Designing a minibinder against cytochrome c

How can a small protein grip a surface that mixes charged side chains, nonpolar patches and glycine-rich helix? Burying polar groups means stripping away their water, while glycine offers no side chain to hold. This site on a cytochrome c from Paracoccaceae poses that problem for a 76-residue minibinder.

Target sequence: MKFAHALVIATTFGISPGLLAAQDYSAAVKARQGQFRIMALNLGVLGGMAKGEIAYDAEMAEMAAENLEMISELHEAPLWLEDSSNMDIEGTRALPSIWDENEDFLAKWAAFGEAAEQLEEIADDGQAGLGAAVGAVGKTCGACHDAHRQPSS

Starting binder: SEAEETRERLAELLEDRGLEEYIDAALNASEDTVWDVYDDILEAFEEKGHSAADPDLFAALFLSVFFYRFPDYFIA

Structure prediction before any mutation:
Amino acid sequence: MKFAHALVIATTFGISPGLLAAQDYSAAVKARQGQFRIMALNLGVLGGMAKGEIAYDAEMAEMAAENLEMISELHEAPLWLEDSSNMDIEGTRALPSIWDENEDFLAKWAAFGEAAEQLEEIADDGQAGLGAAVGAVGKTCGACHDAHRQPSS
Amino acid sequence: SEAEETRERLAELLEDRGLEEYIDAALNASEDTVWDVYDDILEAFEEKGHSAADPDLFAALFLSVFFYRFPDYFIA
């Protein structure tokens, strides 16, 4: 009579306390990156219509512009937890200046909101002016990136 | 490809409007120079007095060319 010894290997893939904190911040980072992916998708639809690659459709243009405007009105604080910069978490290009110069960050986010509102006001009025309005939104993205996003190289 | 066609359309627009000197800058703008290049070309359209539709089409083509080259530009 031989007992098979079940080797109980308790491989604790232990999550350190810092990893648990990073997972909370990782959720916020993933959420804001998802927000930016939604923004990019809707800008792409409007840009496609503006250059004639996607047939202009007033209802679709309005929906895309409304999505951008609505994103600008989200309460951003839960997405931008302090200590979730590129100094704290890998996989984000967000600079500490978002918090250290928070007034500037908020002003640039508000500038995006203003441009998105202007785009929303004209999006269902035809293709004319759509490209310039998309460009104005794009410039507000650039302004924030110049101040608050890690350069690619 | 769509990216190549967009680059050709942008170059053709600039050439047809007497702005061929901006073609290389428009097609090759970096993340650091893109908005300076954009503004310079928009100002050039204004100085030439072209149709309002031209800077509108330029904006759409320019941004598309840039985003094909830098698809993660928006991700923070």
């Amino acid at each position: 009579m031989k007992f098979a010894h079940a080797l109980v290997i308790a491989t604790t893939f232990g999550i350190s306390p810092g990893l648990l904190a990073a997972q909370d911040y990782s959720a916020a980072v993933k959420a804001r990156q998802g927000q930016f992916r939604i923004m990019a998708l809707n800008l792409g639809v409007l840009g496609g219509m503006a250059k004639g690659e996607i047939a202009y459709d007033a209802e679709m243009a309005e929906m895309a512009a409304e999505n951008l405007e609505m994103i600008s009105e989200l309460h951003e604080a839960p997405l931008w937890l302090e200590d979730s910069s590129n100094m704290d978490i890998e996989g984000t290009r967000a600079l500490p200046s978002i918090w250290d110069e928070n007034e500037d960050f908020l002003a640039k986010w508000a500038a995006f909101g203003e441009a998105a509102e202007q785009l929303e006001e004209i999006a269902d009025d035809g293709q004319a002016g759509l490209g310039a309005a998309v460009g104005a939104v794009g410039k507000t993205c650039g302004a924030c990136h110049d101040a608050h996003r890690q350069p690619s190289s | 490809s769509e990216a190549e066609e967009t680059r050709e359309r942008l170059a053709e627009l600039l050439e047809d409007r007497g702005l061929e000197e901006y073609i290389d800058a428009a097609l090759n703008a970096s993340e650091d120079t893109v908005w300076d290049v954009y503004d310079d070309i928009l100002e050039a359209f204004e100085e030439k007095g072209h149709s309002a539709a031209d800077p509108d089409l330029f904006a759409a083509l320019f941004l598309s060319v840039f985003f094909y080259r830098f698809p993660d530009y928006f991700i923070a």

Every structure here is modelled, and every verdict on binding comes from computation rather than measurement. Each mutant is made from the baseline, the best design so far, and compared with it. All changes are in the binder.

Problem: H50V+Y68N alters a loop histidine with no lasting target contact and a helix 4 tyrosine that grazes target K51 and E53. What follows?

Solution: Predicted affinity increases, and both changes enter the baseline. Neither new residue keeps hold of the target, so the contacts do not explain the gain.

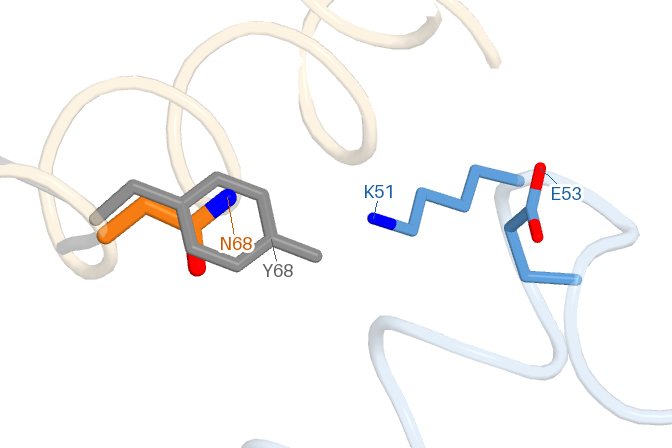
Y68N near target K51 and E53, with the old side chain gray, the new one orange and target residues blue. Only one of the repeated predictions is pictured each time, with dashes for its possible hydrogen bonds; only those that persist from model to model count as bonds in the text.

Problem: In helix 1, binder E2 lies near the like charge of target E53, while L63 in binder helix 4 rests on target V134. What does E2I+L63A do?

Solution: It is predicted to bind far more weakly, and the baseline stands. I2 only brushes target E53, and A63 loses steady contact. Lost nonpolar packing may outweigh any relief of repulsion, though the two effects cannot be separated.

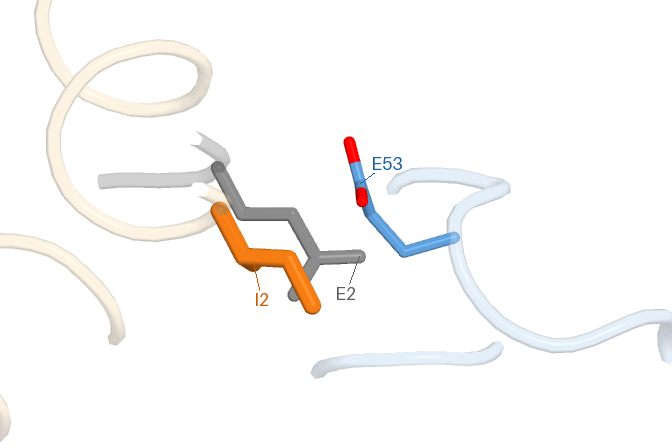
E2I beside target E53.

Problem: Binder loop residue E31 forms salt bridges with target R93 and R149 and a hydrogen bond with target S152. Binder L57, in helix 4, lies against target K51. How does E31W+L57D fare?

Solution: Predicted affinity decreases sharply, and the pair is dropped. W31 leans on target R149 and S152 without salt bridges, and D57 has no stable partner. Losing either charge pairing or packing could be responsible.

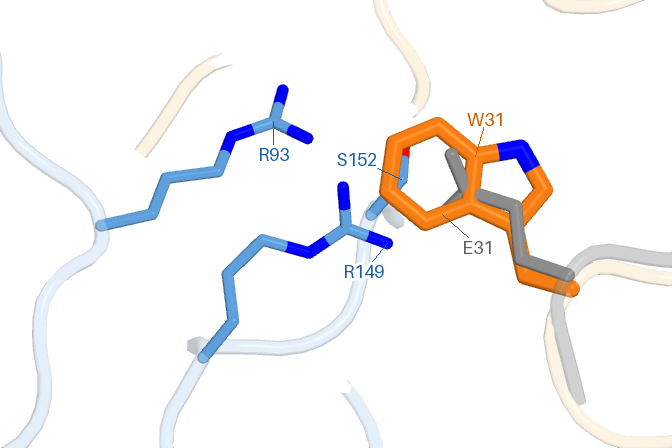
E31W with target R93, R149 and S152.

Problem: In the binder's terminal loop, F70 makes no sustained contact, while F74 sits against target A40, L43 and C141. What comes of F70N+F74M?

Solution: The pair is predicted to improve binding and is carried forward. N70 stays unengaged, and M74 meets target M39, A40 and C141, while binder E31 loses its hydrogen bond to target S152. Flexible methionine may fit this nonpolar patch better than a rigid ring, but F70N could also contribute.

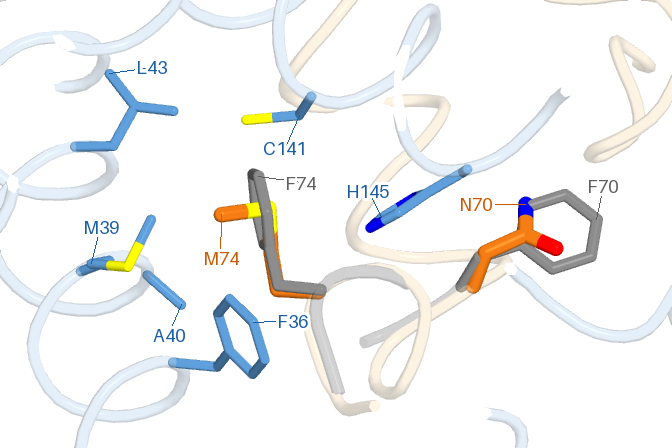
F74M and F70N with target M39, A40, L43 and C141.

Problem: Binder L61, in helix 4, presses against target K51. What is the effect of L61T?

Solution: The change is predicted to be harmful, so leucine stays. T61 scarcely reaches the lysine, suggesting that a longer nonpolar side chain better covers its hydrocarbon stem.

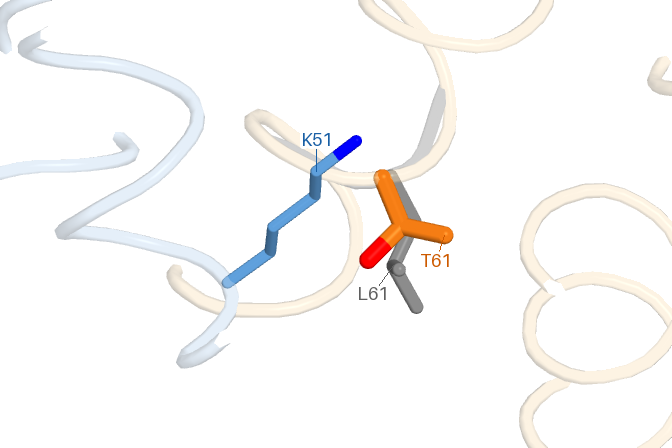
L61T beside target K51.

Problem: Binder E31 pairs with target R93 and R149. Binder loop residue Y73 rests on target H145, and its backbone hydrogen-bonds to that histidine and target R149. What about E31D+Y73F?

Solution: This mutant is predicted to bind much more weakly and is set aside. It cannot be placed reliably on the target, so its contacts are unknown. Aspartate's shorter reach or the missing tyrosine hydroxyl might matter.

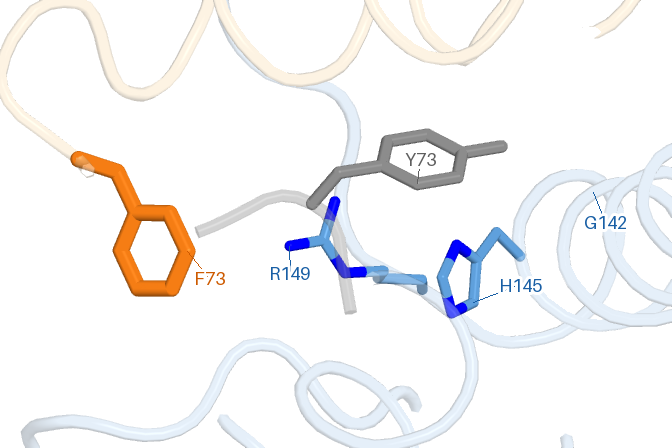
Y73F laid onto the baseline's pose, with target G142, H145 and R149.

Problem: Binder S64, in helix 4, touches and hydrogen-bonds to target K51. How does S64K compare?

Solution: It is predicted to impair binding severely, and serine remains. K64 still touches target K51, but the hydrogen bond disappears, as does the one from binder T6. A bulky positive side chain probably crowds and repels the target lysine.

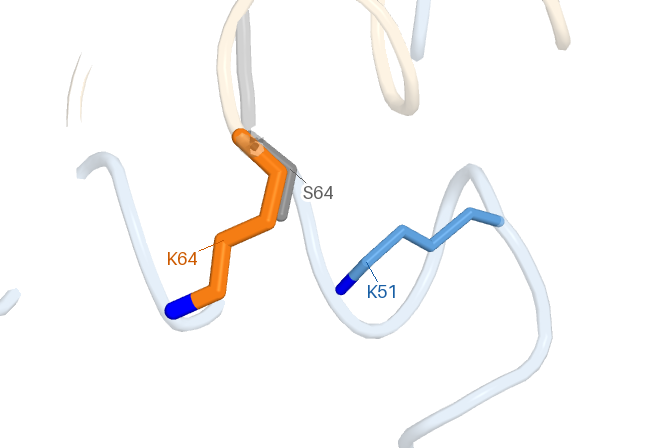
S64K beside target K51.

Problem: Binder loop residue I75 nestles against target Q33, F36 and R37, with a backbone hydrogen bond to target R149. What does I75N do?

Solution: Predicted affinity decreases, and the baseline holds. N75 keeps the backbone bond and the contact with target Q33 but loses target F36 and R37. A polar amide seems a poor substitute against an aromatic ring and an arginine stem.

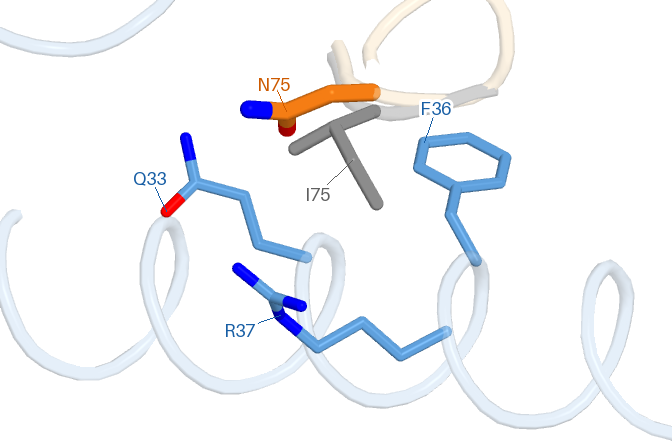
I75N with target Q33, F36 and R37.

Problem: Binder D56, in helix 4, hydrogen-bonds to the target backbone from G129 through A132, and binder I75 covers target Q33, F36 and R37. What happens with D56M+I75S?

Solution: The pair is predicted to be very harmful and is discarded. No trustworthy arrangement of the complex emerges. Methionine presumably cannot replace a carboxylate capping the start of a target helix, and serine offers little nonpolar surface.

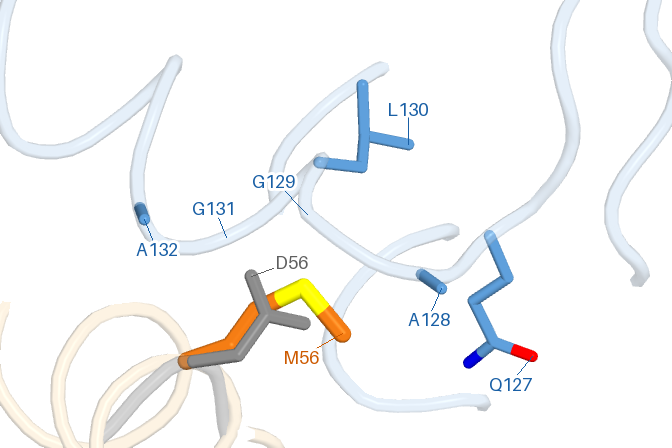
D56M superimposed on the baseline's pose, with target Q127 through A132.

Problem: Binder L57 lies along target K51. What results from L57P?

Solution: Predicted affinity decreases steeply, so leucine is retained. P57 has no steady contact, and binder T6, Y38 and D56 lose their links to target K51, G135 and L130, respectively. Beyond removing leucine's packing, proline may distort helix 4.

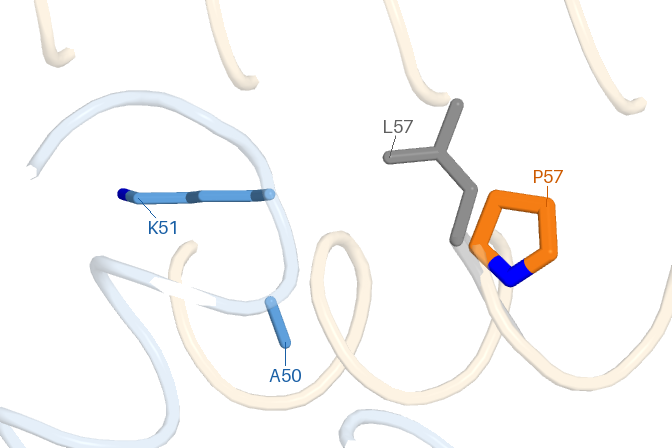
L57P with target A50 and K51.

Problem: E31R+L63H replaces the glutamate paired with target R93 and R149 and the leucine on target V134. How does it fare?

Solution: It is predicted to bind far more weakly and is not kept. Its placement is too uncertain to read contacts from. Repulsion between arginines and a polar ring facing valine are both plausible causes.

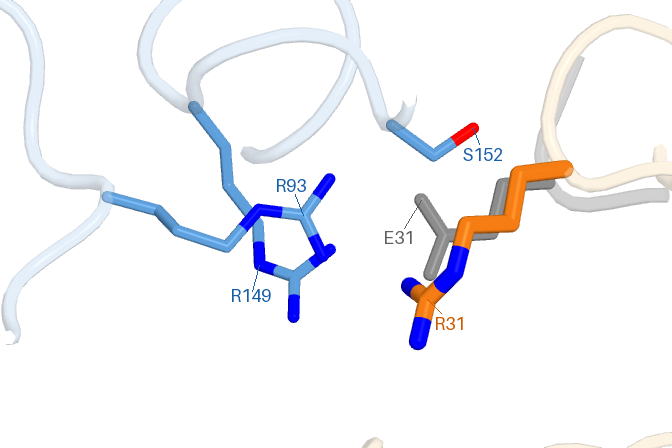
E31R laid onto the baseline's pose, with target R93, R149 and S152.

Problem: Binder W35, in helix 3, spans target G138, K139 and G142. What is the effect of W35L?

Solution: The change is predicted to impair binding greatly, and tryptophan stays. L35 keeps target K139 and G142 but loses G138, although binder F67 now reaches target L43. A broad, flat ring probably covers this glycine-rich face better than branched leucine.

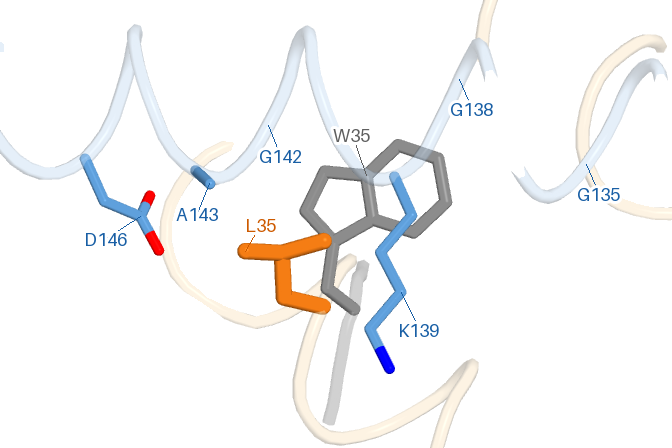
W35L with target G138, K139, G142 and their neighbors.

Problem: Binder E2 touches the similarly charged target E53, while binder E31 bridges to target R93 and R149. What does E2V+E31K do?

Solution: Predicted affinity decreases greatly, leaving the baseline unchanged. V2 skims target E53, and K31 hydrogen-bonds to target S152 without salt bridges. Binder T6, M74 and I75 also lose contacts. Charge reversal beside the arginines is a likely cause, though it is not isolated.

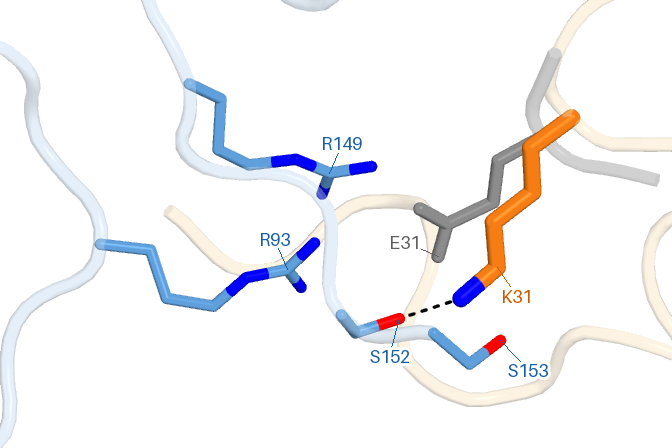
E31K with target R93, R149, S152 and S153.

Problem: In binder helix 4, L57 meets target K51 and A59 sits against target G131. What comes of L57V+A59E?

Solution: The mutant is predicted to bind much more weakly and is dropped. No dependable model of the complex results. Valine may fall short of the lysine, or glutamate may not fit alanine's space.

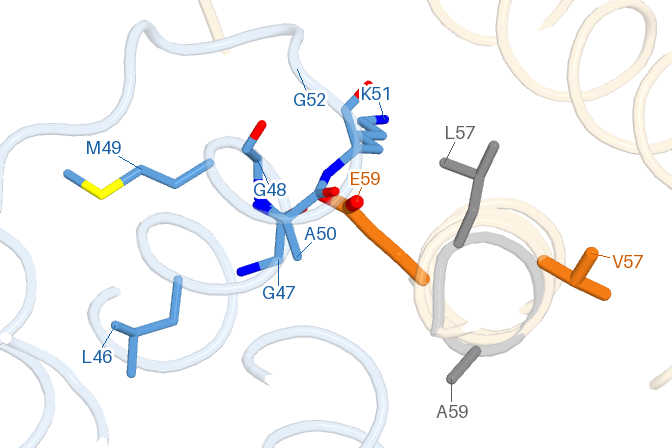
A59E and L57V superimposed on the baseline's pose, with target L46 through G52.

Problem: Binder L63 contacts target V134, and binder I75 contacts target Q33, F36 and R37. How does L63S+I75V compare?

Solution: The pair is predicted to impair binding, so neither change is adopted. S63 merely grazes target G135, and V75 loses target F36. Elsewhere, binder Y73 gains packing against target R149, while binder Y38 and D72 lose contacts. Both smaller side chains probably leave nonpolar surface uncovered.

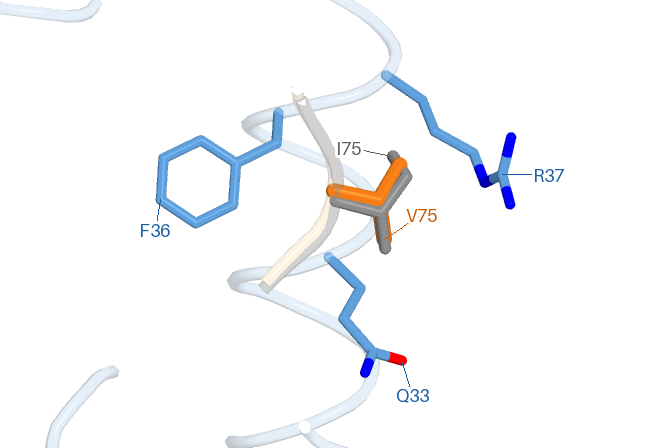
I75V with target Q33, F36 and R37.

Problem: The binder's C-terminal A76 touches target F36, and its backbone hydrogen-bonds to target T92 and R93. What does A76I do?

Solution: This mutant is predicted to bind more tightly and becomes the baseline. I76 keeps those interactions and also reaches target W80, A94, H145 and R149. The larger nonpolar side chain appears to fill space that alanine leaves empty.

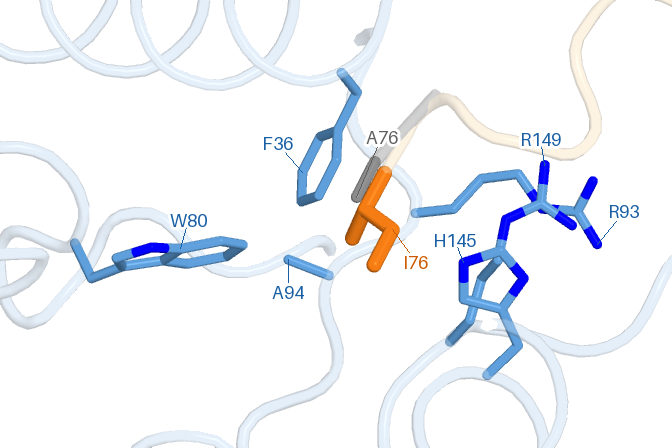
A76I with target F36, W80, R93, A94, H145 and R149.

The best design carries H50V+Y68N+F70N+F74M+A76I. It is predicted to bind far more tightly than the start, and its interface is modelled with confidence.

Final binder: SEAEETRERLAELLEDRGLEEYIDAALNASEDTVWDVYDDILEAFEEKGVSAADPDLFAALFLSVFFNRNPDYMII

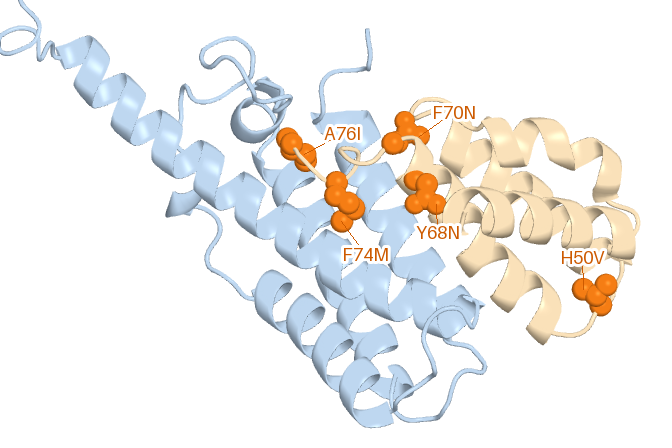
The final complex, with the target pale blue, the binder pale orange and side chains that differ from the start as orange spheres.

The predictions favor a nonpolar binder tail: isoleucines at 75 and 76 around target F36, and possibly methionine at 74, which is tested only in a pair. They also favor tryptophan at binder position 35 against the target's glycines, and a cradle for target K51 built from binder L57, L61 and the small, hydrogen-bonding S64.

Paired changes suggest, less firmly, keeping binder E31 for the target arginines, D56 for exposed target backbone, a small residue at 59, and L63 for target V134. The predictions argue against placing positive charge beside the target's basic residues, putting proline at binder position 57, and making well-packed nonpolar side chains smaller or polar.